# Mutating an antibody Fv against a DUF4287 domain-containing protein

The starting design was an antibody Fv, modelled with its three heavy-chain CDRs and CDR-L3 against a DUF4287 domain-containing protein from Chloroflexota.

Target: MSTRSKGPRGFSEETVRGKTGKSSEEWYALLDAWDAPEKGHTATAKYLRDEHDVDSWWAQSVTVRYEYTRGLRQPPSETDG

Starting design: VH: QVQLVQSGAEVKKPGSSVKVSCKASGGTFNNNAISWVRQAPGQGLEWMGWIYFVSGVTNYAQKFQGRVIITADESSNTAYMELNSLKSEDTAVYYCAKAVYEPDPDDPGVRKAAGMIWGQGTMVTVSS VL: DIVLTQTPLSLPVSLGDQASISCRSSQSLLNDDGNNVLHWYLQKPGQSPKLLIYKASNRFSGVPDRFSGSGSGTDFTLKISRVEAEDLGVYFCSQTYQPPPYTFGAGTKLELK

Predicted complex (target, then binder):
């Protein structure tokens, strides 16, 4: 299966899987199942670190990218104003 | 703003199934959770479950586990709720509701979960 | 499941009155992120519920400032400073504490008289 999607902050899915153990899409499904938007940013990053042993930097990166894909974070020009 | 448009009213016999659709108009579901909630005549609201639209991950209220199937079709921008083995007590208005996010006043580029916006409802009547 | 108890169940008012509706939860709704995940909706006759207040005290976009919410933990209040005709209907509190199910109060009917 081919994927051209970029993971957190522009890294390849190969790099994301190598550094975190799962693809971005797999992480996002886990965070959806955990209902991460109701939990919030800090809890989401902590969950990845503590429950899934994701390195602190990568836990933040996965969380931020997740938030972009779920509409919880937007570039400044797209912020509701 | 996005609007949720649901399929029309249905009359069903006990033991049958119903499948209600919910289509986003004026936008997309945007990978948000979509809940299904019902309201029996003259009664309160009862949450049935949710789906994350793109991932397809679901969570069902225990009361409906085994009878409800919530699905999503990204290509048609439509979510569905199917309720099987209908009984007279399943007579209700069935709503879909999309999670909404509101700007965080402390960080304008960030949004927080903020309840739901609702479709117009679909009356399902179960009678012999 | 978390039980939400609303009082009163019926609240007769005159237009221009202040109205106050209570919602009590069977357990604290303060989550680990520091938010009280209690929300208020208005359902006008023949309509679907409309979001008014989220996370206890935040007005949803477009909701008039005569609506305010307060409370924390288990006790929450919705206030309407000057009731208008468009405010009549049934008010529901709702909680999204994890894990599901989400639940709703039985409703408070705001009606004339």

Antibody residues carry H: or L: and are numbered sequentially along each chain, while target residues have no prefix. CDR-H2 lay along the helix from Ala29 to Ala33, CDR-L3 met Asp35, Glu38 and Lys39, and CDR-H3 paired its backbone with Leu72 and Gln74. All structures and binding effects were computed rather than measured, and may be mistaken.

## H:R111E

H:R111E ranked far below the starting design. In CDR-H3, H:Arg111 had packed on Leu72 and hydrogen-bonded to it backbone to backbone. The candidate had no reliable pose, perhaps because a carboxylate suited neither that leucine nor the acidic patch nearby.

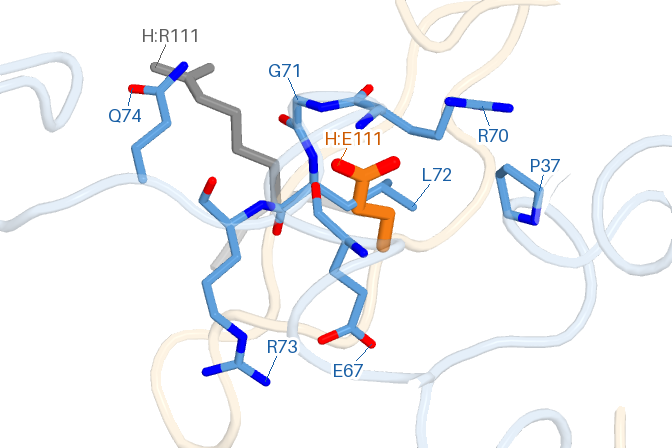
H:R111E overlaid on the earlier pose near Leu72 and Gln74, with the old side chain gray, the new one orange and target residues blue. Only one of the repeated predictions is pictured each time, with dashes for its possible hydrogen bonds; only those that persist from model to model count as bonds in the text.

## H:Y52R, H:P108Y and H:G109L

Together, H:Y52R, H:P108Y and H:G109L sharply decreased predicted affinity. H:Tyr52 had packed on Asp32 and Pro37 and hydrogen-bonded to Asp35, H:Gly109 had paired with the Gln74 backbone, and H:Pro108 had lacked a stable contact. No dependable pose emerged to apportion the loss.

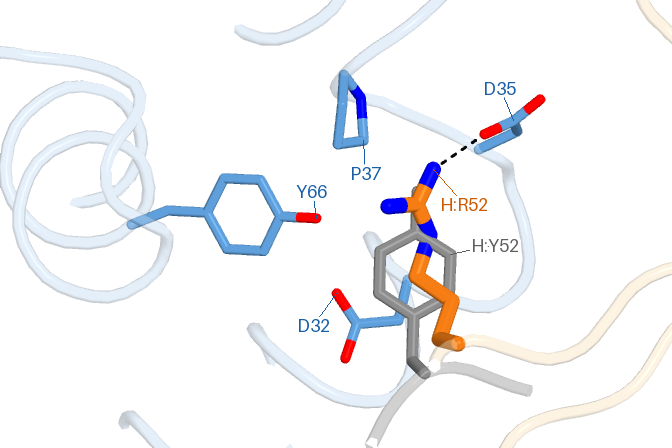
H:Y52R beside Asp32, Asp35 and Pro37.

## H:N32F and L:Q98E

The candidate with H:N32F and L:Q98E scored below the starting design. H:Phe32 lost the asparagine's faint contact with Arg70. L:Gln98 had hydrogen-bonded to Asp35, whereas glutamate put a like charge beside it and stopped packing on Glu38. Repulsion was a plausible cause, though neither mutation was tested alone.

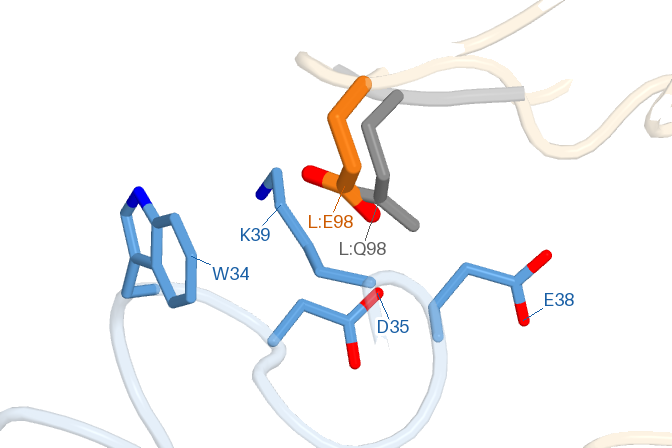
L:Q98E near Asp35, Glu38 and Lys39.

## H:G109S, H:A113I and L:Q98N

Combining H:G109S, H:A113I and L:Q98N ranked lower. H:Ser109 kept the backbone bond to Gln74. H:Ile113 packed on Pro37 as well as Glu38, but H:Tyr101 lost Pro37, possibly through crowding. The shorter L:Asn98 still bonded to Asp35 but no longer packed on Glu38.

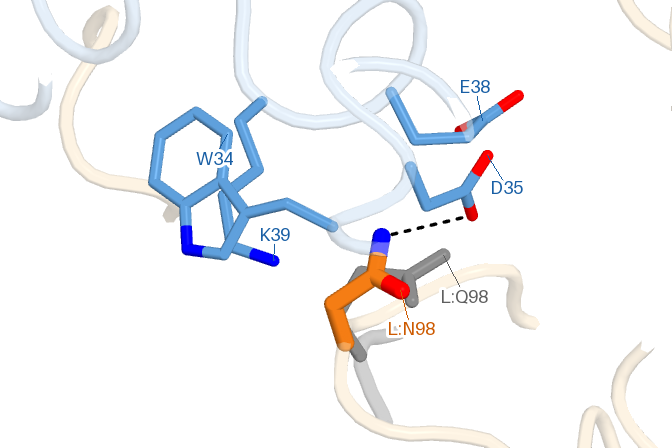
L:Q98N beside Asp35, Glu38 and Lys39.

## H:S55Y and H:G109Y

With H:S55Y and H:G109Y, predicted affinity decreased steeply. H:Ser55 had hydrogen-bonded to Asp32, and H:Gly109 to the Gln74 backbone. The model could not place this candidate reliably, and either ring may have been too bulky for such close approaches.

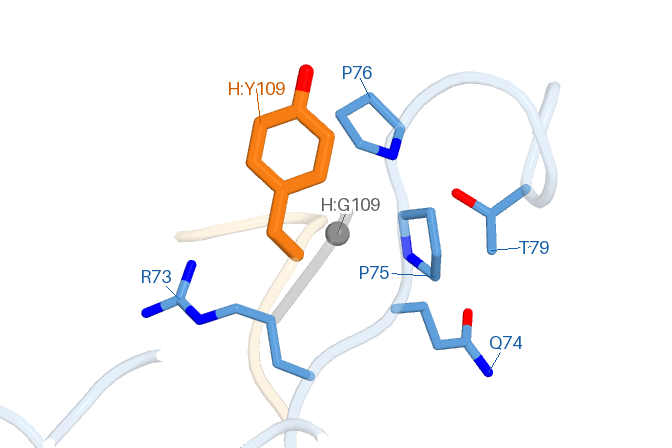
H:G109Y near Arg73, Gln74 and Pro75.

## L:P99G

L:P99G scored above the starting design and became the best design so far. The CDR-L3 proline had made no lasting contact, and glycine only grazed Asp35, Glu38 and Lys39. L:Gln98 let go of Asp35 and Glu38, but CDR-L1 engaged: L:Asp32 packed on Thr42, while L:Asp33 packed on Gly40 and bonded to the His41 backbone. A more flexible loop may have let the light chain resettle.

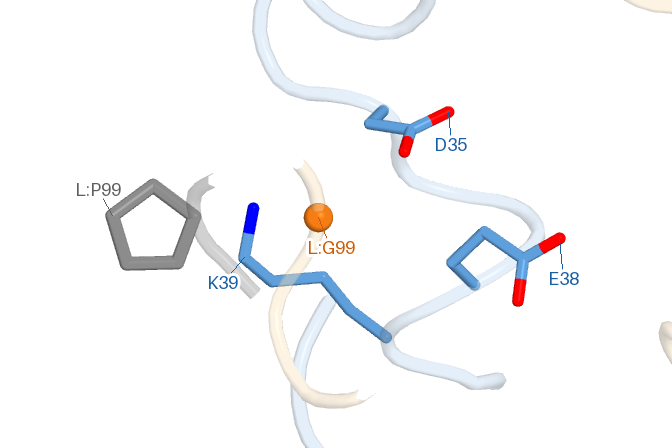
L:P99G near Asp35, Glu38 and Lys39, with the old binder overlaid on the new pose.

## H:V57Y and L:N31K

The pair H:V57Y and L:N31K ranked far below the best design so far. H:Val57 had packed on Ala29, Asp32 and Ala33, and L:Asn31 had brushed Glu38 and Lys39. No credible pose remained. Tyrosine may have crowded the helix, or lysine may have repelled Lys39.

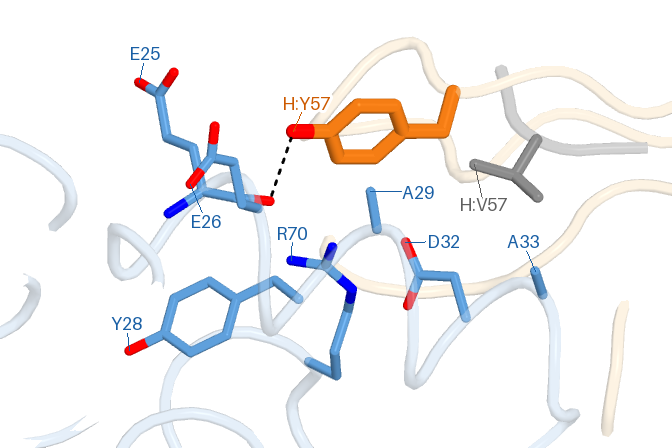
H:V57Y near Ala29, Asp32 and Ala33.

## H:V57H, H:G109K and L:T96V

Predicted affinity fell greatly with H:V57H, H:G109K and L:T96V. These replaced the compact valine on the helix, enlarged the glycine at Gln74, and removed the L:Thr96 hydroxyl, which could hydrogen-bond to Glu38 as valine's side chain cannot. The pose was too uncertain to separate their effects.

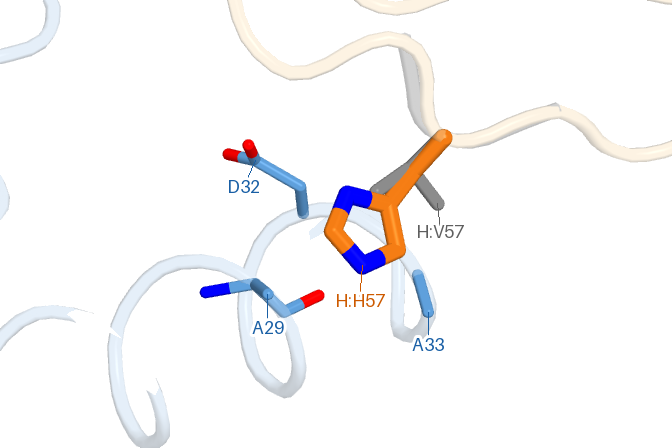
H:V57H overlaid on the earlier pose beside Ala29, Asp32 and Ala33.

## H:W50V

H:W50V alone scored far lower. The CDR-H2 tryptophan had packed on Ala33 and Asp35, whereas valine held no persistent contact. The broad indole apparently supplied reach and surface that a small hydrophobic group could not.

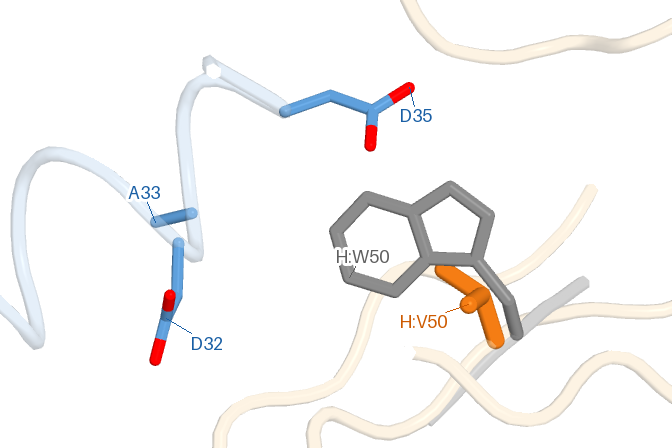
H:W50V near Asp32, Ala33 and Asp35.

## H:Y52N, H:R111E and L:N31Q

A large decrease in predicted affinity followed H:Y52N, H:R111E and L:N31Q, and no pose was trustworthy. The candidate lost the ring on Asp32 and Pro37 and lengthened an amide at the edge of Glu38 and Lys39. It also repeated the glutamate at Leu72, which had already been costly alone.

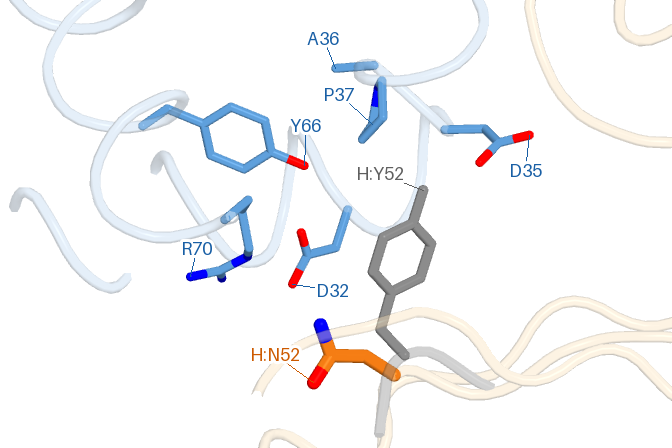
H:Y52N overlaid on the earlier pose near Asp32, Asp35 and Pro37.

## L:N31L

L:N31L ranked about level with the best design so far and was not kept. Leucine packed on Lys39, which asparagine had only skimmed, but L:Asp32 and L:Asp33 lost their contacts with Gly40, His41 and Thr42. The gain and losses may have cancelled.

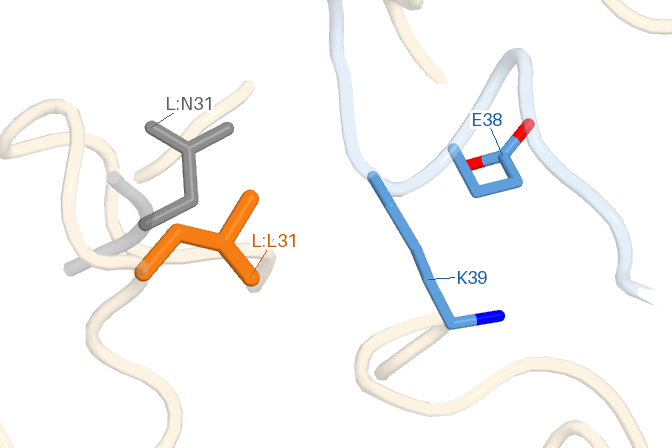
L:N31L beside Glu38 and Lys39.

## L:V37E

L:V37E decreased predicted affinity. The CDR-L1 valine had lain just within reach of Glu38, and glutamate brought a second negative charge close to it. Repulsion was the likely explanation.

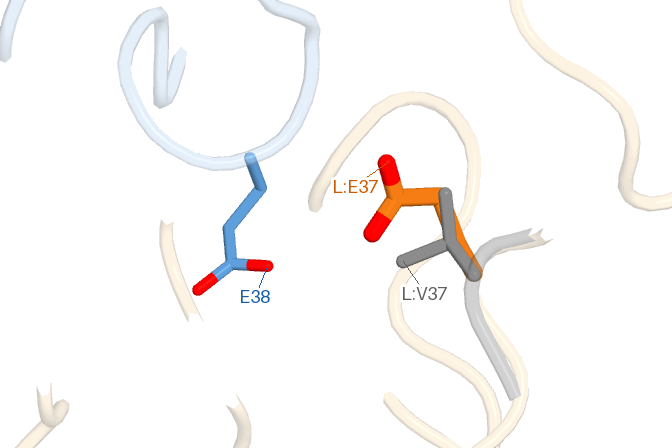
L:V37E beside Glu38.

## H:Y52R

On its own, H:Y52R ranked lower. Arginine kept the packing on Asp32 and Pro37 and turned the hydrogen bond with Asp35 into a salt bridge. H:Asn31 gained a hydrogen bond to Asp32 and H:Tyr101 one to Glu38, while L:Gln98 stopped packing on Lys39. These contacts did not explain the drop, although a rigid ring may fit here better than a flexible chain.

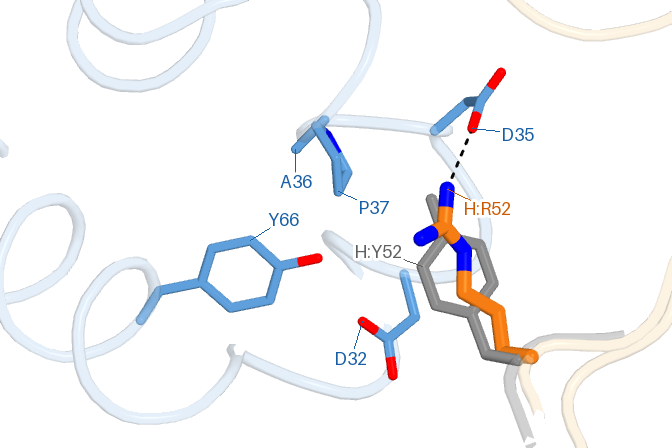
H:Y52R beside Asp32, Asp35 and Pro37.

## H:Y52F, H:R111Y and L:G99P

The candidate carrying H:Y52F, H:R111Y and L:G99P scored far below the best design so far. It removed the hydroxyl that had bonded to Asp35, replaced the arginine on Leu72 with a ring, and restored the CDR-L3 proline. Lacking a reliable pose, it implicated no single mutation.

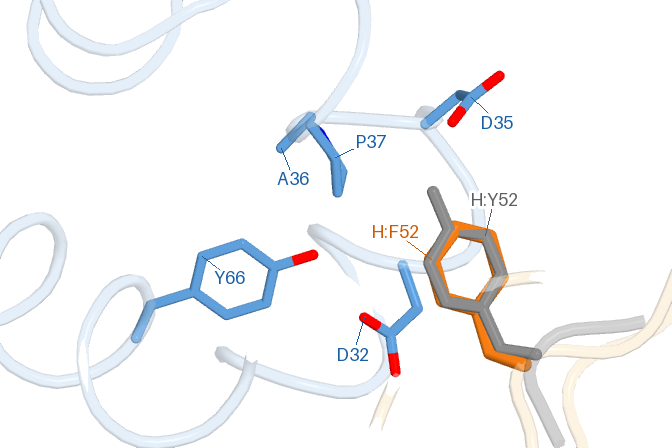
H:Y52F near Asp32, Asp35 and Pro37.

## H:A99R, H:Y101N and H:R111Y

H:A99R, H:Y101N and H:R111Y increased predicted affinity, and all were carried forward. H:Ala99 had made no steady contact, but arginine formed salt bridges with Asp35 and Glu38 and packed on Pro37 and Glu38. H:Asn101 traded the tyrosine's packing on Pro37 and Leu72 for hydrogen bonds to the Arg70 and Gly71 backbone. H:Tyr111 kept both Leu72 interactions and added packing on Gln74, while H:Ala113 shifted from Glu38 to Pro37. Charge pairing probably helped, but none of these CDR-H3 mutations was isolated.

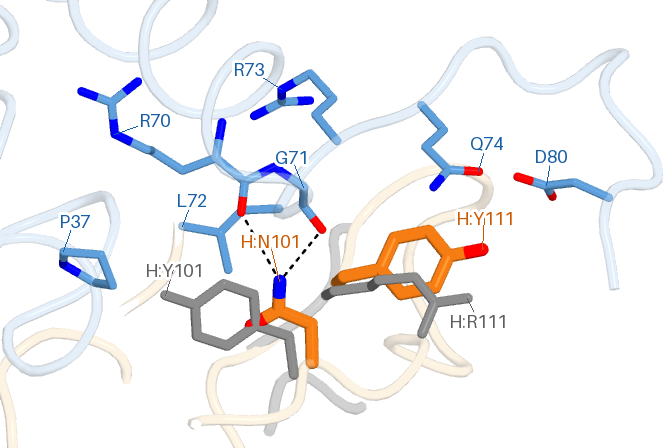
H:R111Y and H:Y101N near Arg70, Gly71, Leu72 and Gln74.

## L:V37Y

Predicted affinity was essentially unchanged by L:V37Y, which was not retained. Tyrosine packed on Glu38, where valine had made only slight contact, and L:Asn31 gained a bond to the Lys39 backbone. As with L:N31L, the CDR-L1 contacts with Gly40, His41 and Thr42 disappeared, perhaps offsetting the gains.

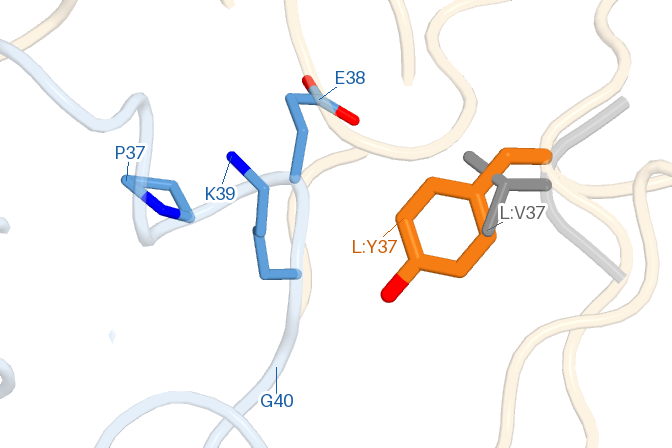
L:V37Y near Glu38, Lys39 and Gly40.

## H:F53P and L:N31D

H:F53P with L:N31D ranked higher, and both were kept. Neither residue at H:53 contacted the target consistently, and L:Asp31 only skimmed Lys39, losing the asparagine's light contact with Glu38. H:Ser55 gained packing on Ala29 and L:Tyr102 on Glu38, while H:Ala113 lost Pro37. The direct contacts explained little, so the benefit may have come from altered loop shape.

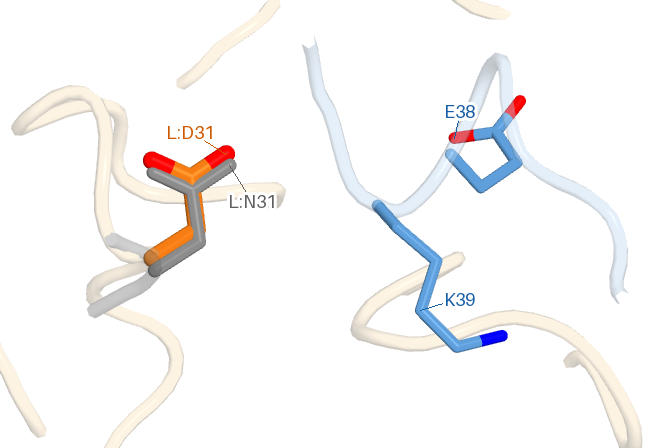
L:N31D beside Glu38 and Lys39.

## The final design

The best design overall carried H:F53P, H:A99R, H:Y101N, H:R111Y, L:N31D and L:P99G. It ranked far above the start, and its interface was predicted with confidence.

Final design: VH: QVQLVQSGAEVKKPGSSVKVSCKASGGTFNNNAISWVRQAPGQGLEWMGWIYPVSGVTNYAQKFQGRVIITADESSNTAYMELNSLKSEDTAVYYCAKRVNEPDPDDPGVYKAAGMIWGQGTMVTVSS VL: DIVLTQTPLSLPVSLGDQASISCRSSQSLLDDDGNNVLHWYLQKPGQSPKLLIYKASNRFSGVPDRFSGSGSGTDFTLKISRVEAEDLGVYFCSQTYQGPPYTFGAGTKLELK

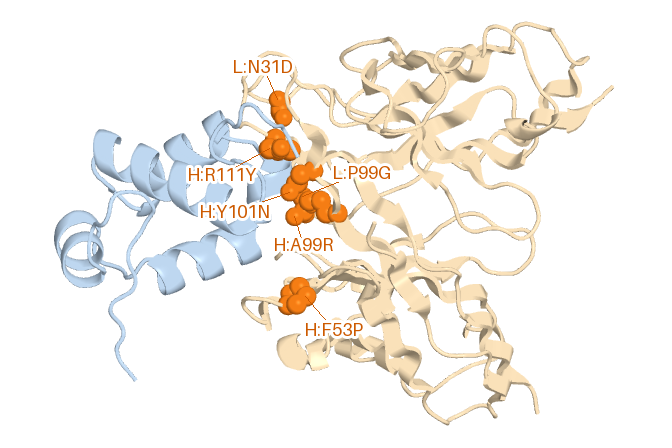
The final complex, with the target pale blue, the binder pale orange and side chains that differ from the start as orange spheres.

## What this target wants from a binder

At Asp35 and Glu38, the predictions favored positive charge and hydrogen-bond donors: arginine at H:99, threonine at L:96 and tyrosine at L:102. Along the helix, they favored tryptophan at H:50 and tyrosine at H:52, where arginine ranked lower despite its salt bridge. Small residues at H:55 and H:57 completed that face, although larger ones were tried only in combinations.

From Arg70 to Gln74, the favored design bound mainly to backbone, using asparagine at H:101, glycine at H:109 and tyrosine at H:111, with H:Asn31 bonding to the backbone of neighboring Thr69. Glycine at L:99 was preferred to proline and brought CDR-L1 onto Gly40 through Thr42.

The predictions argued against glutamate at H:111 and L:37, and probably at L:98, and against shrinking H:Trp50. Acidic residues were not excluded everywhere, since the final design had aspartates at L:31 to L:33, near Lys39 and Thr42. Added packing at L:31 or L:37 gave no net predicted gain when the existing CDR-L1 contacts were lost.